Mutating a nanobody against a thioredoxin

The target is thiol reductase thioredoxin from Ligilactobacillus salivarius.

Target sequence: MYNYFRNYQYKKRIKKCEKLKEISIHQFKDLLNNEKKEFVLLGRPNCIYCRKYLPKIISSLEKNNISAYYLNVEEIPVEEGKEMFDKIKIEWLPSLIWIRSKNKVEILNTYSSSSAISLWLKGTLQLK

Starting nanobody, numbered sequentially along the chain: EVQLVESGGGLVQAGGSLRLSCVASGITIGTNGMAWYRQPPGNERDWVATILGSETNYADSVKGRFTVSRDNAKNTLYLQMNSLEPEDTATYYCWDTEYNIWGQGTLVTVSS

In silico complex, binder last:
């Protein structure tokens, strides 16, 4: 019950943010395979750090008018998720990533300050 | 005119060290948010490091080996690169977020 309420608030915040577009695992694989230069936020509602850092990340995206996709890793089959995230070396959540190529992403540490996140977003977006 | 000019690149053997400089002219870098990016040959430009005030962040591939710093008296941003690997071969660019300007780059080649 308590976790259900916090999960609901987390999901609601994702849906309300115009700078985040939720995608499926299939859509994420398409971004990687086509080497689309995009930011992706990886997270899940049952992650305390994902819930803690989401407001800061949303604020940085909105302040800089920068869009990102959101992937809810709880909705991915366990074996499929493990294989994919091992390949691109995602070790913890939340992760804010920039897709470089099919099997390589750049990862910004999401416990960085809001200003450091903004700096990385602005500089890296120019690579698109 | 506002410019950033990188220097200090060159040929170095694996395991070696280099210090890159990014000298600013026409502006004072002060506490501006600044970054290093690099472009490996035939590849896309990648993030390396950021500095904002006293806060630094690094790409996982360089963490522990590279250190970003600045000297306000010389109006210069530095990248100290230690334990260089062939995969560090790239043209290195500096960027200043306040003025949204990039340098022309300096080539680093790491031989095995």
């Amino acid at each position: 019950m308590y976790n259900y309420f916090r999960n609901y608030q987390y999901k609601k915040r994702i849906k309300k943010c115009e700078k985040l577009k939720e995608i499926s695992i299939h859509q994420f694989k398409d971004l990687l395979n086509n080497e689309k230069k995009e930011f992706v936020l990886l997270g899940r509602p049952n992650c305390i750090y994902c819930r803690k850092y989401l407001p800061k990340i949303i604020s940085s995206l909105e302040k800089n008018n920068i869009s990102a996709y959101y992937l809810n890793v709880e909705e991915i089959p366990v074996e499929e998720g493990k294989e994919m995230f091992d390949k691109i070396k995602i070790e913890w959540l939340p992760s804010l990533i920039w897709i470089r190529s099919k099997n390589k992403v750049e990862i910004l540490n999401t416990y960085s300050s809001s200003s450091a996140i903004s700096l990385w977003l602005k500089g890296t977006l120019q690579l698109k | 005119e506002v410019q950033l000019v990188e220097s200090g690149g060159g040929l170095v053997q694996a395991g070696g060290s280099l210090r890159l400089s990014c000298v600013a002219s026409g502006i004072t870098i002060g506490t501006n948010g600044m970054a290093w990016y690099r472009q490996p040959p035939g590849n896309e430009r990648d993030w390396v490091a950021t500095i904002l005030g006293s806060e630094t962040n690094y790409a996982d591939s360089v963490k522990g080996r590279f250190t970003v710093s600045r000297d306000n008296a010389k109006n210069t941003l530095y990248l100290q690169m230690n334990s260089l690997e062939p995969e560090d071969t790239a043209t290195y660019y500096c960027w200043d977020t306040e003025y949204n300007i990039w340098g022309q780059g300096t080539l680093v080649t790491v031989s095995s």

Every structure and change in binding here is a computational prediction, unconfirmed by measurement.

Problem. Our parent, the best design so far, is initially the starting nanobody. Its CDR3 residue Glu98 has no steady contact with the target. Does E98D loosen the binder's hold?

Solution. No, the predicted hold is about the same. Asp98 also stays clear of the target, so shortening this acidic side chain probably matters little. We keep the parent.

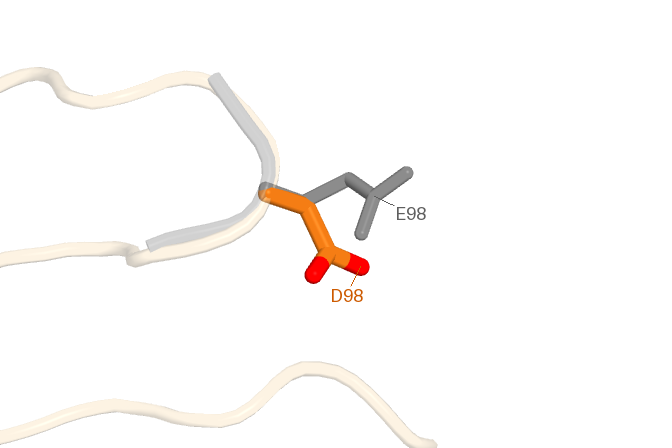
E98D, with no target residue near enough to draw; close-ups show the old side chain in gray, the new in orange and target residues in blue. Here and below, any dashes link polar atoms that lie close in one sampled model; the text follows the consensus of the predictions, so the two can differ.

Problem. The binder's Leu52, in CDR2, rests against the target's Ser115, while its Thr97, in CDR3, touches Leu119 and hydrogen-bonds to Lys122. Do L52W and T97H together bring stronger binding?

Solution. No, predicted binding weakens greatly, and the mutant cannot be placed reliably on the target. The larger rings may crowd this helical surface, but we cannot tell which is responsible. Both are dropped.

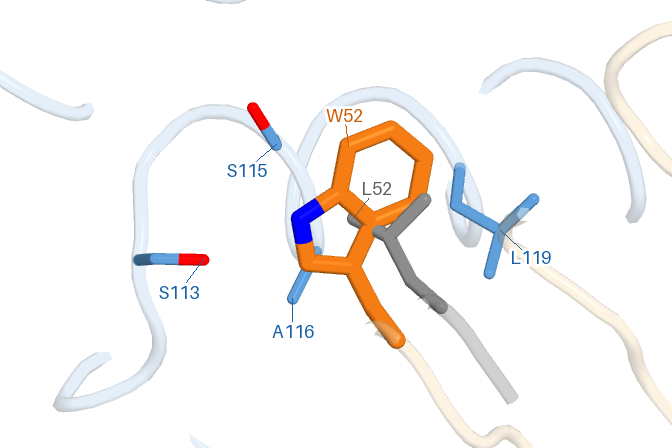
L52W beside the target's Ser113, Ser115, Ala116 and Leu119.

Problem. Take the binder's Leu52 alone, still against the target's Ser115. Does L52A reduce affinity?

Solution. No, predicted affinity increases. Ala52 still touches Ser115, and the binder's Glu55 now nestles against the target's Ser113 as well as hydrogen-bonding to it. Perhaps leucine fits awkwardly here, and trimming it lets CDR2 settle. This mutant becomes the parent.

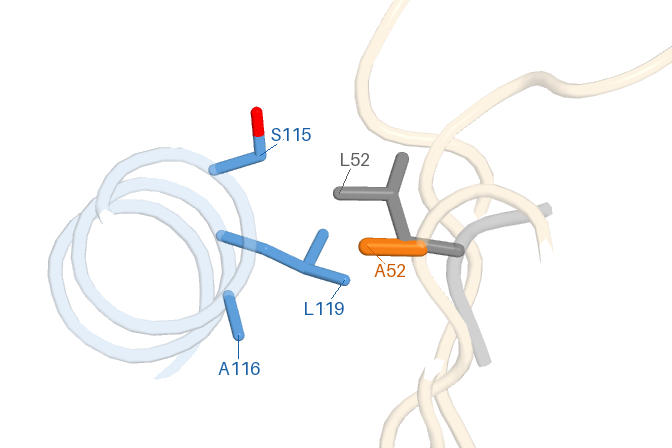
L52A with the target's Ser115, Ala116 and Leu119.

Problem. Ile29, in the binder's CDR1, makes no lasting contact with the target. Does the binder do better with I29L?

Solution. No, it is predicted to bind about as well. Leu29 makes no lasting contact either, and exchanging similar hydrophobic residues away from the interface probably changes little. The parent stays.

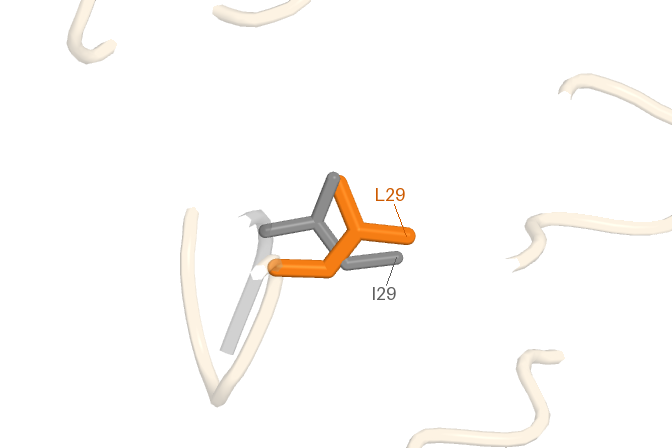
I29L, with no target residue close enough to show.

Problem. The binder's Glu55, in CDR2, lies against the target's loop residue Ser113, with hydrogen bonds that include its backbone. Is E55P likely to reinforce the interaction?

Solution. No, the interaction is predicted to be badly undermined, with no dependable binding pose. Proline's side chain cannot make those hydrogen bonds, and its ring may also distort CDR2. We keep Glu55.

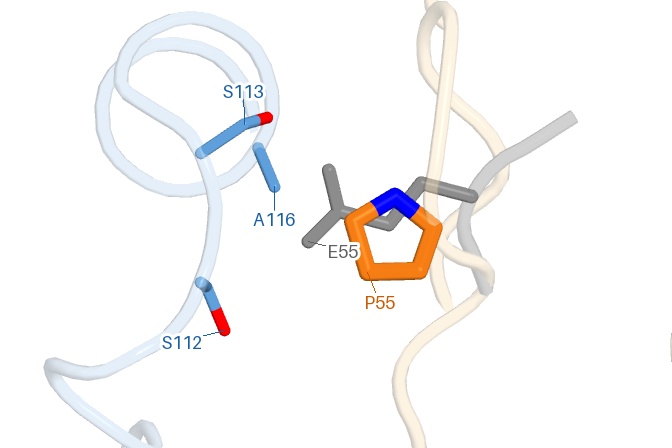
E55P laid onto the parent's pose, near the target's Ser112, Ser113 and Ala116.

Problem. The binder's Gly33, in CDR1, just grazes the target's Leu119, and its Asn100, in CDR3, hydrogen-bonds to Gln126. Is the G33F and N100Y mutant tighter or looser than the parent?

Solution. Much looser, by prediction, and its position on the target is uncertain. Phenylalanine may not fit where glycine sat, or tyrosine may spoil the bond to Gln126. Neither is kept.

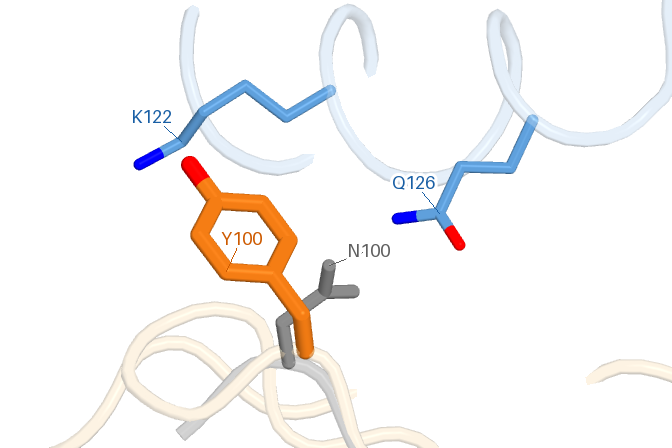
N100Y superimposed on the parent's pose, with the target's Lys122 and Gln126.

Problem. In CDR3, the binder's Thr97 touches the target's Leu119 and hydrogen-bonds to Lys122, while its Tyr99 has no steady partner. Do T97D and Y99H loosen the hold?

Solution. No, the predicted hold becomes firmer. Asp97 stays against Leu119 and forms a salt bridge with Lys122, although the binder's Ala52 slips back from Ser115. His99 makes no steady contact. Pairing opposite charges is the likeliest explanation, but this mutant does not isolate it. Both mutations enter the parent.

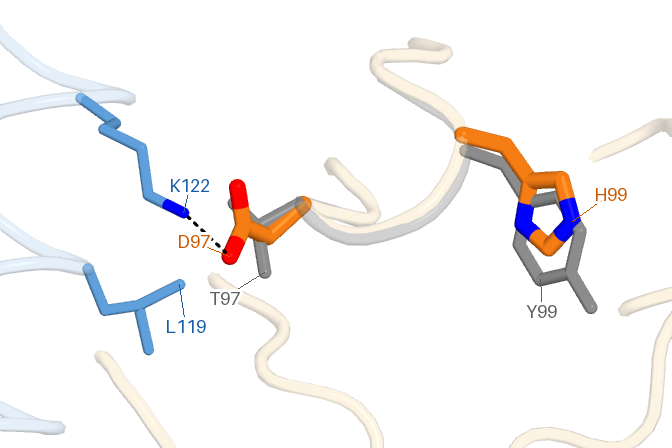
T97D and Y99H, with the target's Leu119 and Lys122.

Problem. The binder's Gly33 only brushes the target's Leu119. Its Asn57, in CDR2, leans on the strand residue Leu108 and hydrogen-bonds to the loop residue Ser112. Do G33N and N57A strengthen binding?

Solution. No, computed binding weakens sharply, and no convincing pose emerges. Alanine gives up the side-chain hydrogen bond, while position 33 may again lack room for a side chain. Either could account for the loss, and the parent stands.

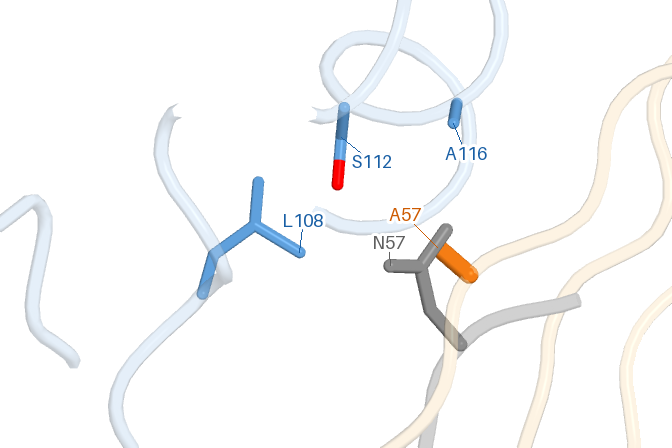
N57A near the target's Leu108, Ser112 and Ala116.

Problem. The binder's Ala52 now lightly skims the target's Ser115, Ala116 and Leu119. Its Trp95, in CDR3, lies across Leu119, Lys122 and Gly123. Do A52D and W95K reduce affinity?

Solution. Yes, predicted affinity falls steeply, leaving no trustworthy pose. Both mutations put charge near hydrophobic Leu119. Lysine also sacrifices tryptophan's broad ring and could repel the target's Lys122. We cannot divide the blame, and we discard both.

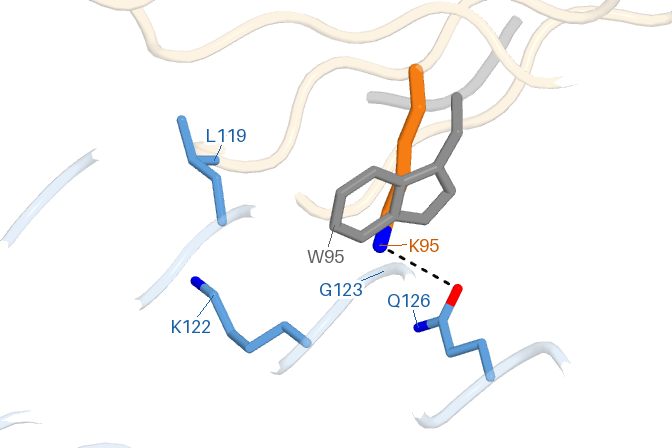
W95K with the target's Leu119, Lys122, Gly123 and Gln126.

Problem. Again the binder's Ala52 only just reaches the target's Ser115, Ala116 and Leu119, and its Glu98 has no steady contact. Is binding better with A52I and E98K?

Solution. Yes, it is predicted to be better. Ile52 sits snugly against those same residues, while Lys98 finds no steady partner. Isoleucine branches close to the backbone and may fill this space better than alanine or the original leucine, though the charge reversal at 98 could also contribute. This is the new parent.

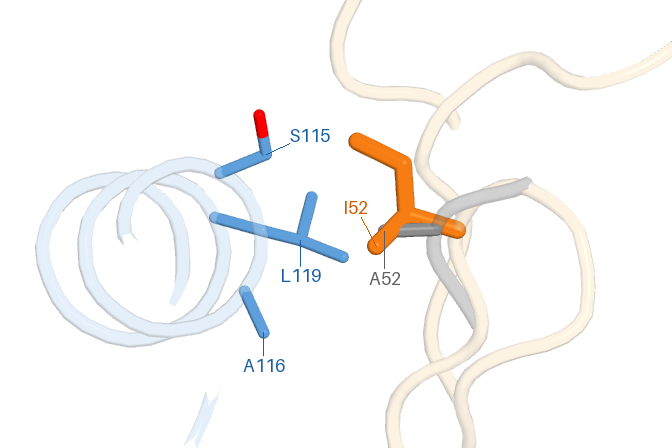
A52I beside the target's Ser115, Ala116 and Leu119.

Problem. The binder's Ile52 covers the target's Ser115, Ala116 and Leu119, and its Asn57 contacts Leu108 and bonds to Ser112. Are I52L and N57W likely to reinforce the interaction?

Solution. No, they are predicted to undermine it severely. Leu52 retains only Leu119, and Trp57 meets Ala116 instead of asparagine's partners. The binder's Glu55 loses Ser113 entirely, and its Asp46 comes near the target's like-charged Glu106. The bulky tryptophan may displace CDR2, although leucine could share the blame. The parent is unchanged.

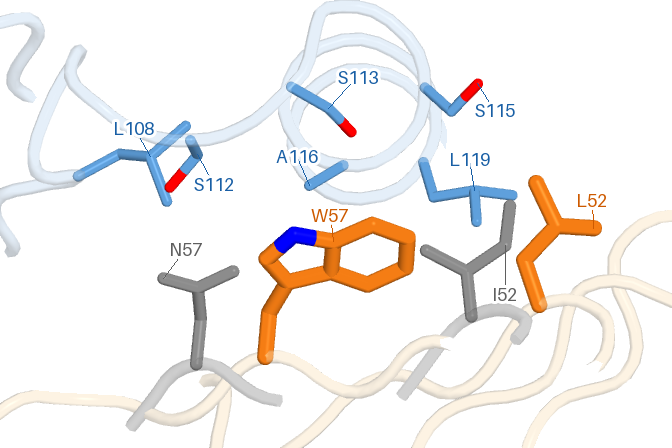
N57W and I52L among the target's Leu108, Ser112, Ser113, Ser115, Ala116 and Leu119.

Problem. The binder's Ile52 fits against the target's Ser115, Ala116 and Leu119, and its Asn100 hydrogen-bonds to Gln126. Is the I52S and N100Q mutant tighter or looser?

Solution. Looser, the prediction says. Small, polar Ser52 hardly reaches isoleucine's partners. Gln100 keeps the bond to Gln126, but the binder's framework Trp102 loses its own, while Trp95 gains contact with that residue. Poorer filling at 52 and rearrangement around Gln126 are both plausible causes. Neither mutation goes forward.

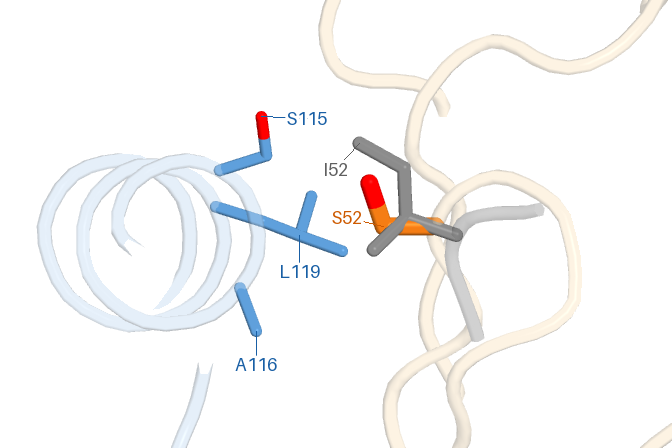
I52S with the target's Ser115, Ala116 and Leu119.

Problem. With the binder's Ile52 still on the target's Ser115, Ala116 and Leu119, and its Asn57 on Leu108 and Ser112, do I52M and N57S loosen the hold?

Solution. Yes, the modelled hold is reduced. Met52 touches only Ser115, and Ser57 preserves the hydrogen bond to Ser112 but no longer reaches Leu108. Each gives up nonpolar contact, which probably explains their joint cost. We retain the parent.

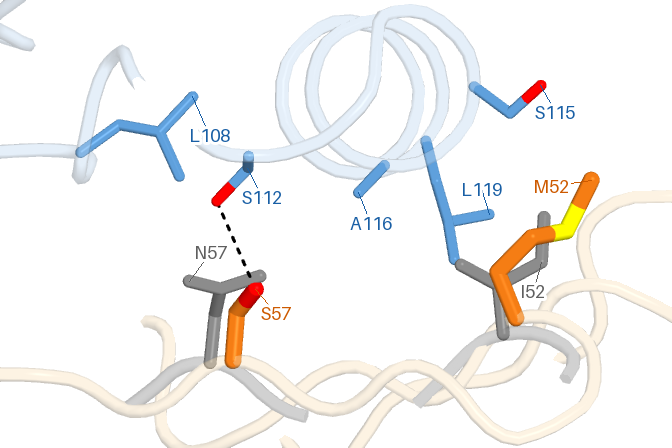
I52M and N57S near the target's Leu108, Ser112, Ser115, Ala116 and Leu119.

Problem. The binder's Asn100 hydrogen-bonds to the target's helical Gln126. Does N100I alone bring stronger binding?

Solution. No, predicted binding weakens. Ile100 touches Gln126, but its side chain cannot hydrogen-bond, and the binder's Trp102 loses its bond there too. New contacts, from Trp95 to Gln126 and from Trp102 to the target's Leu127, apparently do not compensate. The glutamine seems to prefer polar partners, and Asn100 stays.

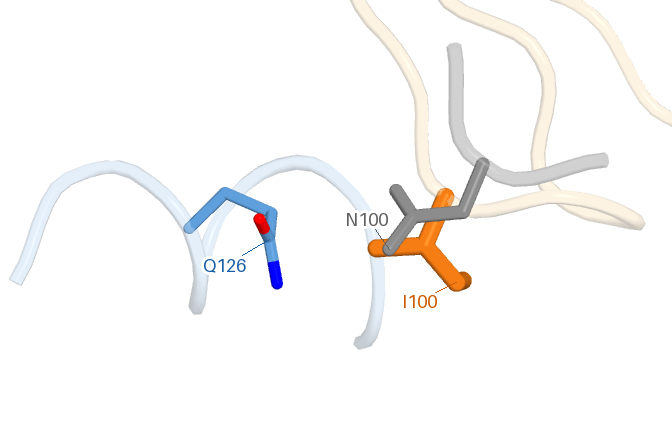
N100I beside the target's Gln126.

Problem. The binder's Glu55 hydrogen-bonds to and rests on the target's Ser113, and its Trp95 spans Leu119, Lys122 and Gly123. Do E55Y and W95T reduce affinity?

Solution. Yes, predicted affinity drops greatly, and the mutant has no well-defined placement. Tyrosine probably cannot reproduce glutamate's hydrogen bonds, and threonine is too small to cover tryptophan's patch. Either loss might suffice, and neither mutation is adopted.

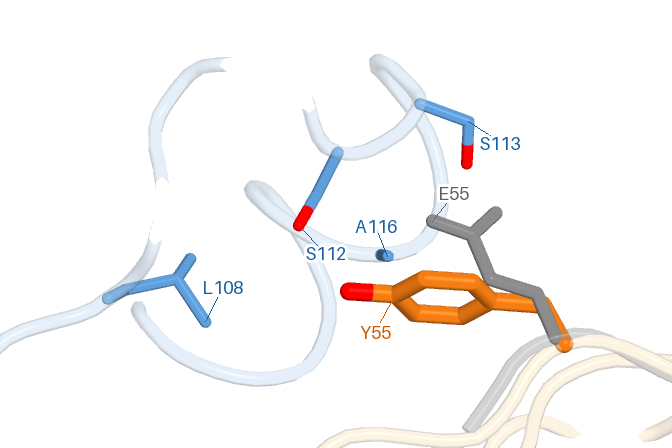
E55Y overlaid on the parent's pose, with the target's Leu108, Ser112, Ser113 and Ala116.

Problem. The binder's Asp97 touches the target's Leu119 and forms a salt bridge with Lys122. Is binding better with D97N?

Solution. No, it is predicted to be far worse, with no reliable pose. Asparagine has nearly the same shape but no charge, which suggests that the salt bridge matters. Yet neutral threonine served in earlier parents, so charge alone does not explain so large a loss. We keep Asp97.

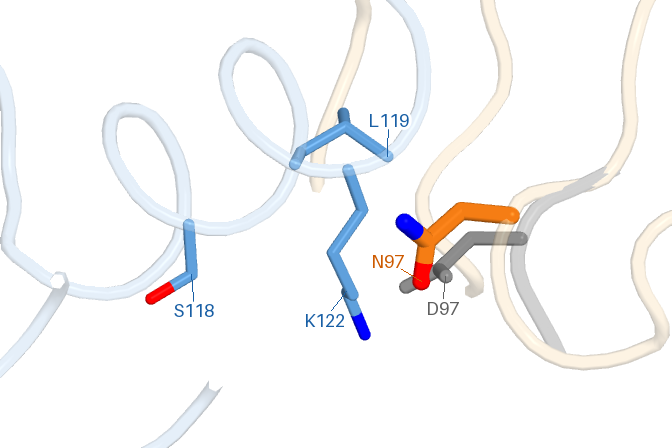
D97N placed on the parent's pose, near the target's Ser118, Leu119 and Lys122.

The best design carries L52I, T97D, E98K and Y99H relative to the start. It is predicted to bind far better, with a confidently modelled interface.

Final sequence: EVQLVESGGGLVQAGGSLRLSCVASGITIGTNGMAWYRQPPGNERDWVATIIGSETNYADSVKGRFTVSRDNAKNTLYLQMNSLEPEDTATYYCWDDKHNIWGQGTLVTVSS

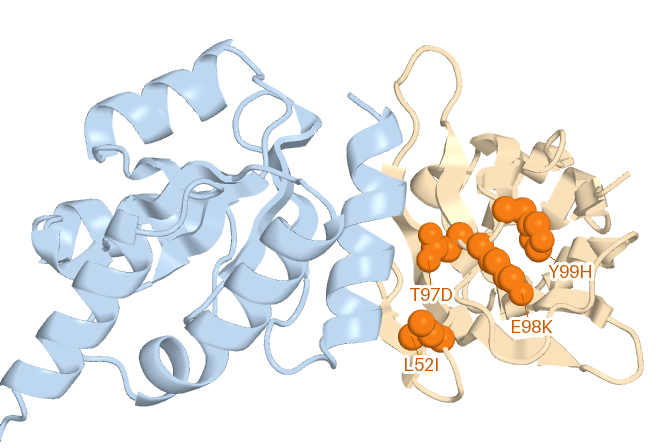
The final complex, with the target pale blue, the binder pale orange and side chains that differ from the start as orange spheres.

What does this target want? Along its helical surface, the predictions favor a compact, branched hydrophobic residue at binder position 52, ideally isoleucine, over Ser115, Ala116 and Leu119. They also favor the broad ring of Trp95 across Leu119, Lys122 and Gly123, with acidic Asp97 facing Lys122. On either side they favor hydrogen bonds: from the binder's Glu55 and Asn57 to the target's Ser113 and Ser112, and from its Asn100 and Trp102 to Gln126.

The rest of the modelled interface is never mutated, so its preferences are untested. The binder's Tyr37 hydrogen-bonds to the target's Thr124, Arg45 meets Leu127, Trp47 lies against Leu108 and Trp120, and Thr50 touches Leu119. Its Glu44 and Asp46 form salt bridges with the target's Lys37 and Arg100.

The single mutations argue against proline at binder position 55, asparagine at 97 and isoleucine at 100. The pairs suggest, less certainly, avoiding larger residues at 33, tryptophan at 52 or 57, charge at 52, and any loss of the ring at 95. Positions 29, 98 and 99 make no steady contact and appear more tolerant.